# Redesigning a minibinder against a Streptomyces NPCBM/NEW2 domain-containing protein

Our target was an NPCBM/NEW2 domain-containing protein from Streptomyces.

Target sequence: MACGQGPSAGTHALSDLTWTSAANGWGPVERDRSNGEQAAGDGKTLTIGGTTYPKGLGTHAASTVTYYLGGTCTAFKASVGVDDEVGAKGSVDFQVYRDGALATDSGKVTGADAAKAISADVSGANELKLVVTDSGDGVDYDHADWAAPQLTCS

Starting minibinder: ESSMEQFEQFYQELQQYAKEKGFKFLSDAFSEFMRERNPGLTKEQAREAQRKFNEQYQQYQQYQQRRAA

Predicted starting complex, target first:
């Protein structure tokens, strides 16, 4: 088989899982930290609307992060938002795809917004793809956090 | 290797630009910096330029490590 098994049974923070691919608008996608600059680990604690999150993915629009699920997971959820480090600036959409089909779209989220809860049913899915878009307004200040992203698997 | 020297000069200029303009993050200075150098730059071109910068930066880090060894 070209693909291995998906994640083990249980609930996983996405930042603890190995993605199959990642593309980011500025530097690497950060684990458990905001995007920062070009070096891995140079971000700060994820903060959205005054709330800090110890687990998550720090990104910059546009970004795409893909995971192999192997058909053994059922649910994805996260709190999403633009990191407070850019104040009220930034404008993005958070989109979740399962097996290439759009499952959830946050709609426009700005730096002025509180974290938004999103979820997707991923039962039977082989791939999960997390996409951050610039919401049509360009990429400036689009420091986008997937906070507390959880994947539940059997 | 001369392409990495050209990238190094570009990166230094970006850093100086961000400092002079008061940007906290280079990522947020990048589009304005590029538009000053290329006034007709579209949003799509700016996104592509930022992606290419990321790719070149990874090569640049490897280049810097080889030079330091």

Every structure and outcome here was computed, and none was confirmed by experiment.

## 1. Asp28Met and Gln50Glu

We begin with Asp28Met and Gln50Glu, which together weakened the modelled interaction. In the binder's second helix, Asp28 had hydrogen-bonded to the target's His143 and Tyr141 backbone. In the third, Gln50 had bonded to the target's Gly25 backbone and rested against Trp26. The mutant could not be placed with confidence, so we cannot say which mutation was responsible. The starting sequence remained our working design.

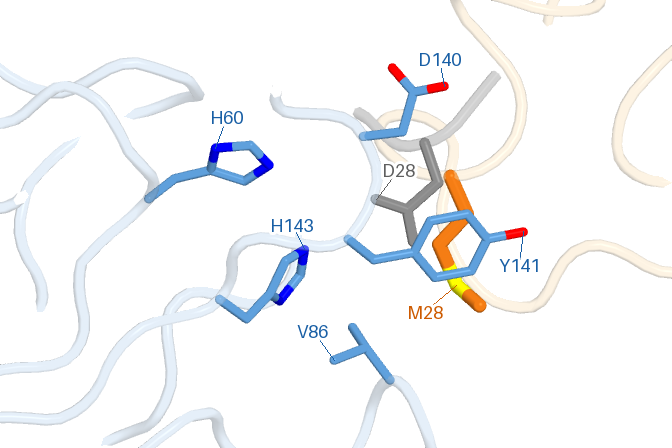
Asp28Met near the target's Tyr141 and His143, with the old side chain in gray, the new one in orange and target residues in blue. The close-ups each come from a single predicted structure, whose polar contacts are dashed; a bond that most other predictions lack is treated as absent in the text.

## 2. Phe23Trp and Phe25Leu

With Phe23Trp and Phe25Leu, the binder was predicted to bind far more weakly. Both sit in the loop before the second helix, where Phe23 only grazed the target's Tyr141 and Phe25 lay against its Glu37, Glu85 and His143. Enlarging one ring while removing the other may have upset this loop, but no reliable arrangement of the complex emerged to check that against.

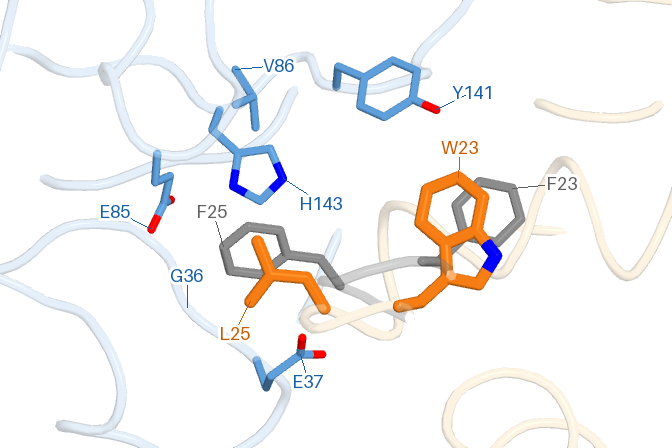
Phe23Trp and Phe25Leu, with the target's Glu37, Glu85, Tyr141 and His143.

## 3. Lys24Arg

Lys24Arg, in the same loop, left the modelled interaction essentially unchanged. Both long, positive side chains hydrogen-bonded to the backbone of the target's Glu85. Arginine apparently had nothing to add, and lysine stayed.

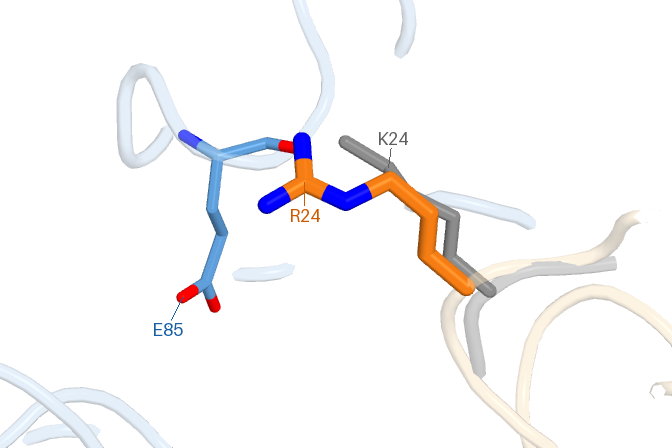
Lys24Arg beside the target's Glu85.

## 4. Lys43Pro and Ala46Leu

The next round paired Lys43Pro with Ala46Leu, and the modelled interface improved. Both lie in the binder's third helix. Lys43 had hydrogen-bonded to the target's Gly136 backbone and touched Asp137, whereas proline nestled against Gly136, Asp137 and Gly138. Ala46 had made no lasting contact, but leucine reached the target's Val139.

A compact ring against a glycine-rich loop and a hydrophobic partner for valine both make chemical sense, though we cannot divide the credit. Nearby, the binder's Ser31 settled against the target's Asp140, while some packing on its Glu37 and His60 was lost. Both mutations entered the working design.

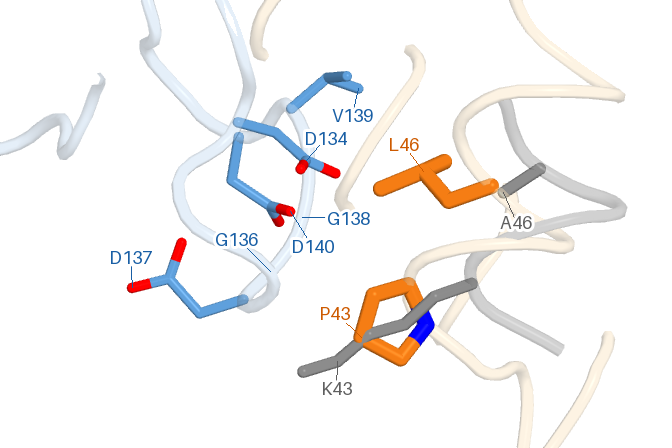
Lys43Pro and Ala46Leu along the target's Gly136, Asp137, Gly138 and Val139.

## 5. Phe53Ile

Phe53Ile made little difference to the modelled interface. From the third helix, isoleucine leaned on the target's Trp26 just as phenylalanine had, suggesting that this contact needs hydrophobic surface more than an aromatic ring. Phenylalanine was retained.

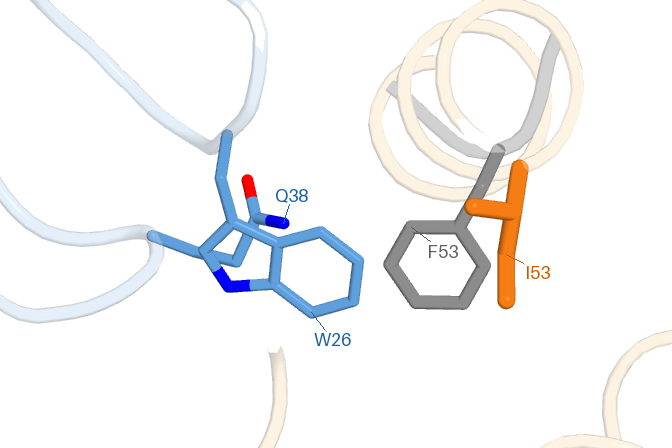
Phe53Ile near the target's Trp26 and Gln38.

## 6. Glu32Lys

Reversing a charge with Glu32Lys made the modelled interaction stronger. Glu32, in the second helix, had hydrogen-bonded to the target's Tyr141, but it also put a negative charge close to the target's Asp140. Lysine packed against Tyr141 instead. It formed no salt bridge, so relief of repulsion is the likely explanation. Lys32 was carried forward.

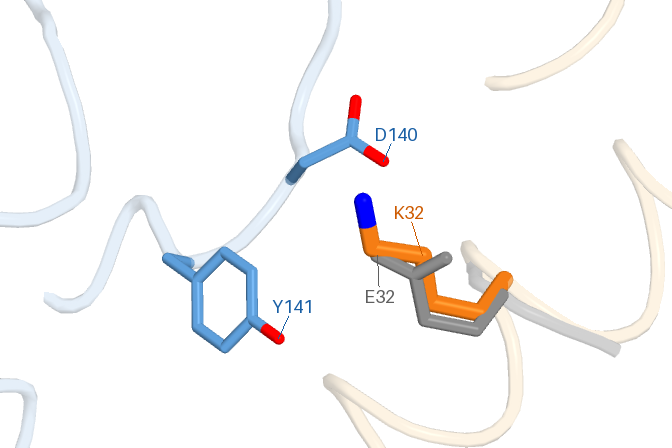
Glu32Lys beside the target's Asp140 and Tyr141.

## 7. Asp28Ser

After Asp28Ser, the modelled interface deteriorated sharply. Serine still touched the target's Tyr141, but lost both the packing and the hydrogen bond that aspartate had made with His143. A carboxylate is a good partner for histidine, and serine was probably too short to replace it. The mutation was dropped.

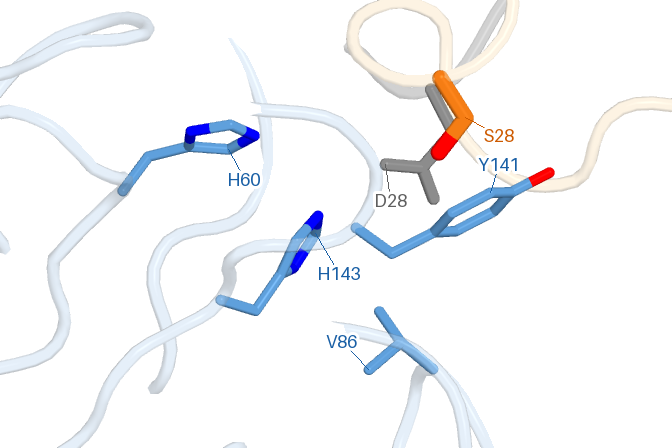
Asp28Ser with the target's Tyr141 and His143.

## 8. Gln50Leu

Gln50Leu was also predicted to bind much more weakly. In the working design, glutamine lay against the target's Gly25 and Val139. Leucine kept Val139 but exchanged Gly25 for Trp26, and the binder's Pro43 came away from the target's Gly136 and Asp137. Glutamine's unbranched stem and neutral polar tip may fit better beside the exposed backbone here, and it stayed.

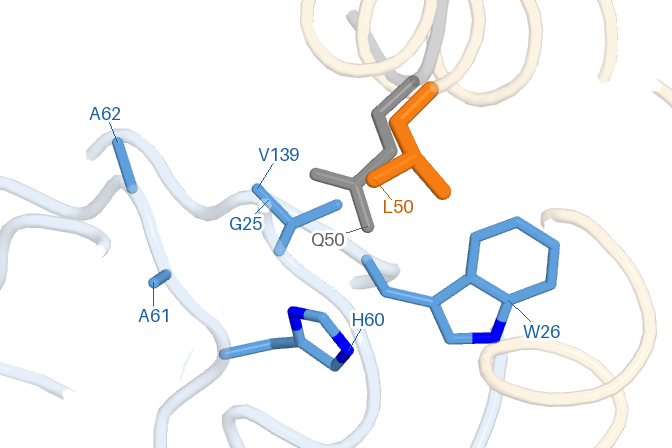
Gln50Leu among the target's Gly25, Trp26 and Val139.

## 9. Leu26Glu and Lys32Thr

Combining Leu26Glu with Lys32Thr weakened the modelled interaction greatly. At the start of the second helix, Leu26 had packed on the target's Trp26. Glutamate lost that contact and brought its charge near the target's Glu37, although the backbone hydrogen bond to that residue survived. Thr32 gave up lysine's contact with the target's Tyr141, and the salt bridge from the binder's Arg35 to the target's Asp140 disappeared. Either mutation could have contributed, and neither was kept.

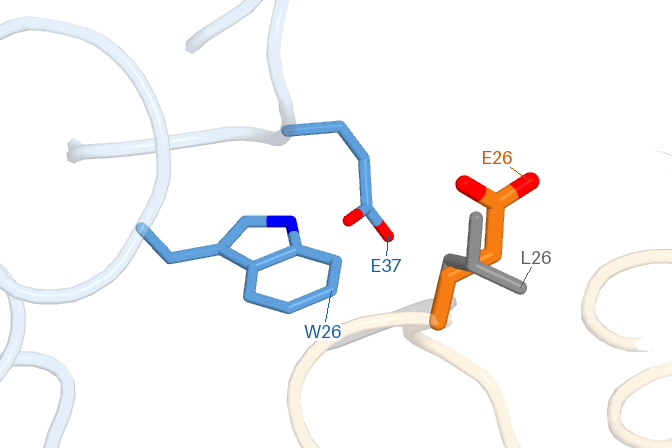
Leu26Glu beside the target's Trp26 and Glu37.

## 10. Ser27Val

Ser27Val made the modelled interaction weaker. Ser27, in the second helix, had touched the target's Trp26 and hydrogen-bonded to His143. Valine kept Trp26, added packing on His60 and bonded to Glu37 through its backbone, but it has no hydroxyl to offer His143. The new contacts apparently did not make up for that, so serine remained.

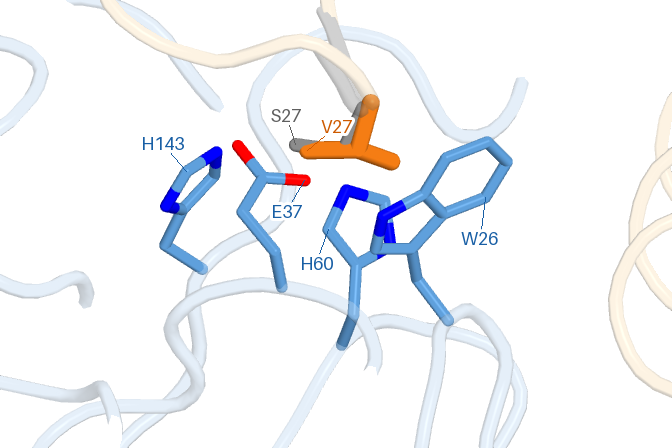
Ser27Val among the target's Trp26, Glu37, His60 and His143.

## 11. Asn54Gln

With Asn54Gln, the binder was predicted to bind more tightly. From the third helix, asparagine had hydrogen-bonded to the target's Gln38 and to the backbone of Asn24, Gly25 and Gly27. Glutamine kept the bonds to Gly27 and Gln38, gave up the others, and packed against Gly25 and Trp26. The binder's Gln50 also gained a bond to the target's Ala61 backbone.

Notice that hydrogen bonds were given up at position 54 and the design still gained. The extra methylene probably allowed a closer fit while keeping the amide. Gln54 joined the working design.

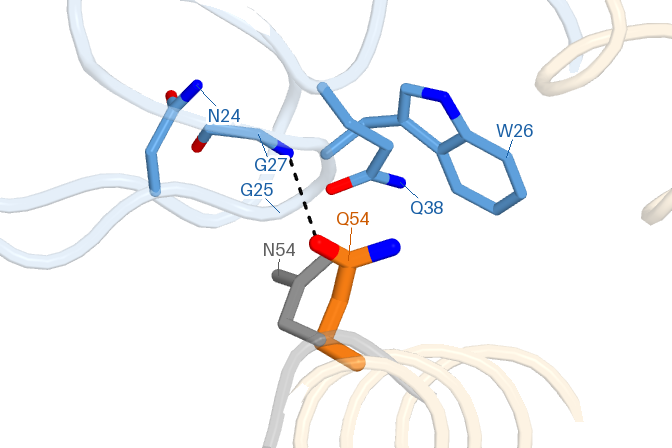
Asn54Gln near the target's Asn24, Gly25, Trp26, Gly27 and Gln38.

## 12. Leu26Val

Leu26Val caused the modelled interface to deteriorate badly. Like leucine, valine touched the target's Trp26 and made the backbone bond to Glu37, and it packed on Glu37 as well. Farther away, however, the binder's Arg35 lost its salt bridge to the target's Asp140, and Pro43 left the target's Gly136. The shorter, β-branched side chain may have changed how the helix sat. Leucine stayed.

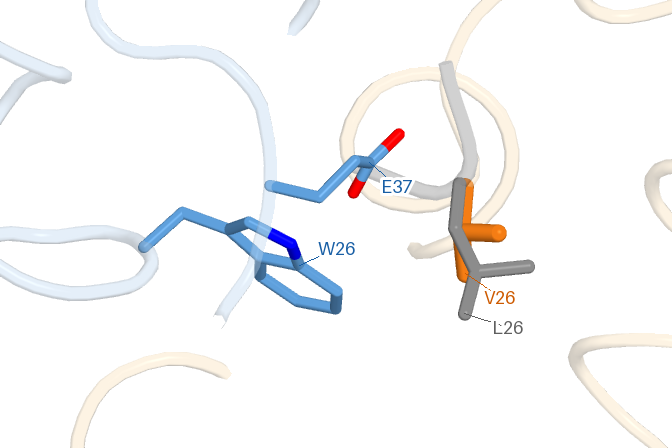
Leu26Val with the target's Trp26 and Glu37.

## 13. Tyr57Phe

The modelled interaction held about steady with Tyr57Phe. Either ring, projecting from the third helix, rested on the target's Gln38, so the hydroxyl seemed dispensable. The working design kept tyrosine.

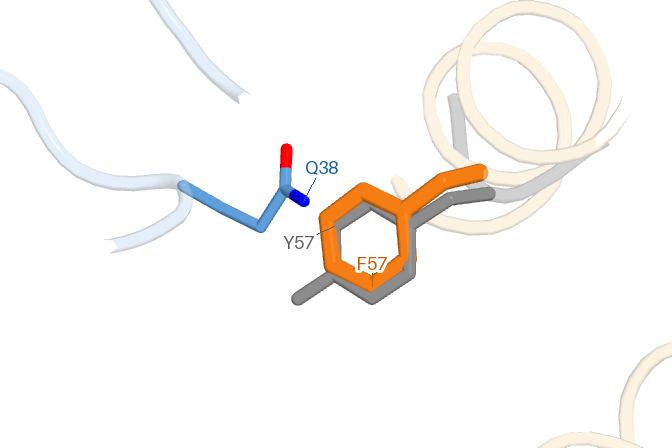
Tyr57Phe beside the target's Gln38.

## 14. Pro43Phe

Pro43Phe left the binder predicted to bind far more weakly. Proline had sat against the target's Gly136 and Asp137. Phenylalanine shifted to Asp137 and Gly138, and the binder's Leu46 lost its contact with the target's Val139. The bulky ring may have held the helix away from this loop, and it was not adopted.

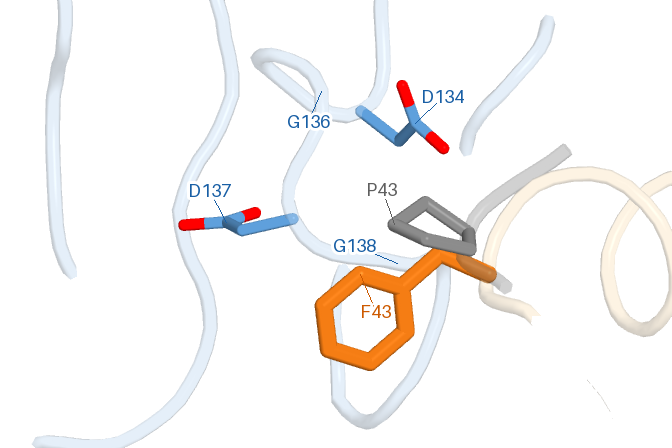
Pro43Phe along the target's Gly136, Asp137 and Gly138.

## 15. Phe25Pro

Under Phe25Pro, the modelled interaction became much weaker. Phenylalanine had spanned the target's Glu85 and His143, whereas proline touched Glu37 and His143. The binder's Ser27 also lost its hydrogen bond to His143, and Asp28 its packing there. Removing the aromatic ring or stiffening the loop could have disturbed these neighbors. Phe25 stayed.

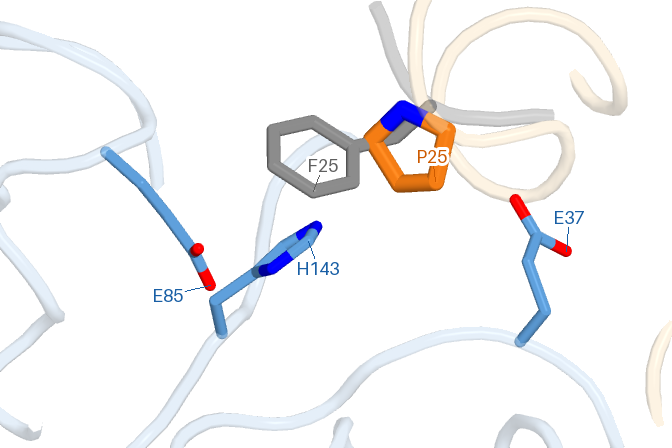
Phe25Pro with the target's Glu37, Glu85 and His143.

## 16. Phe23Tyr

Phe23Tyr added only a hydroxyl, yet the modelled interface deteriorated steeply. Both residues merely brushed the target's Tyr141, and the only other change was a new hydrogen bond from the binder's Ser31 to the target's Asp140. The contacts do not explain this result. Phenylalanine was retained.

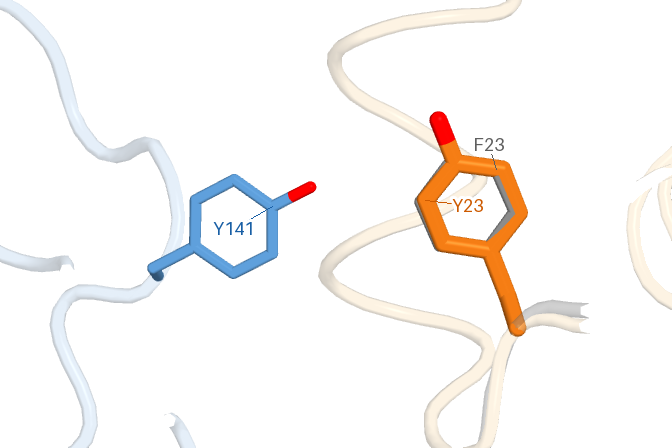
Phe23Tyr near the target's Tyr141.

## 17. Ser27Met

For Ser27Met, the prediction was much weaker binding. Methionine spread across the target's Trp26, Gly36, His60 and His143, but lost serine's hydrogen bond to His143. As with valine, more packing did not compensate, which suggests that this spot suits a small polar side chain. The mutation was left out.

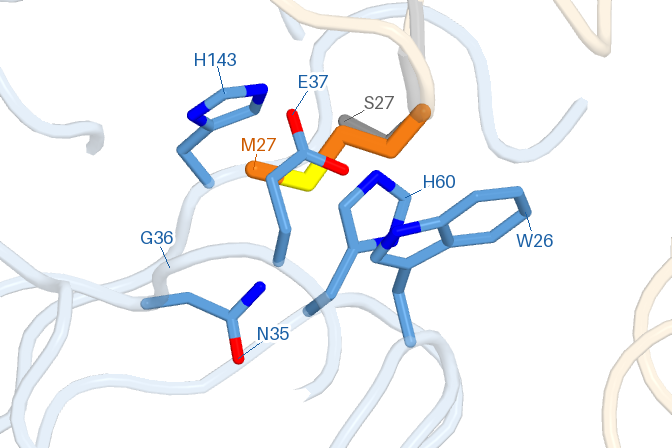
Ser27Met among the target's Trp26, Gly36, His60 and His143.

## The final design

The best design was the one from round 11, carrying Glu32Lys, Lys43Pro, Ala46Leu and Asn54Gln. It was predicted to bind far more tightly than the starting binder, and its interface was modelled with confidence.

Final sequence: ESSMEQFEQFYQELQQYAKEKGFKFLSDAFSKFMRERNPGLTPEQLREAQRKFQEQYQQYQQYQQRRAA

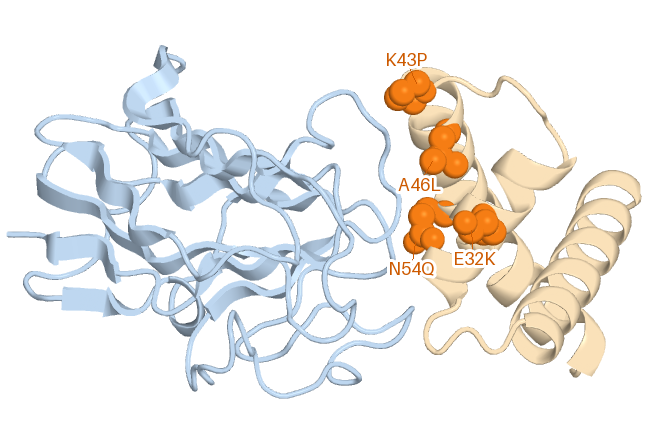
The final complex, with the target in pale blue, the binder in pale orange and the side chains that differ from the start as orange spheres.

## What this target wants

So what did the predictions favor? First, they favored surrounding the target's Trp26, here with the binder's Leu26, Phe30 and Phe53 and the glutamines at 50 and 54. Position 26 did best with leucine, while 53 accepted isoleucine too. At 50 and 54, long neutral amides combined packing with bonds to the target's backbone. Position 57 covered the target's Gln38 with either aromatic ring tested.

Second, they favored precise partners for the target's His143: phenylalanine at binder position 25, a small hydroxyl at 27 and a carboxylate at 28.

Third, along the target's loop from Asp134 to Tyr141, they favored compact proline at binder position 43 together with hydrophobic leucine at 46, and lysine over glutamate at 32. The binder's Arg35 and Arg47, never varied, supplied salt bridges to the target's Asp140 and Asp134.

The predictions argued against negative charge near the target's acidic residues, bulk at binder positions 27 and 43, shortening 26 or 28, leucine at 50, and disturbing the phenylalanines at 23 and 25.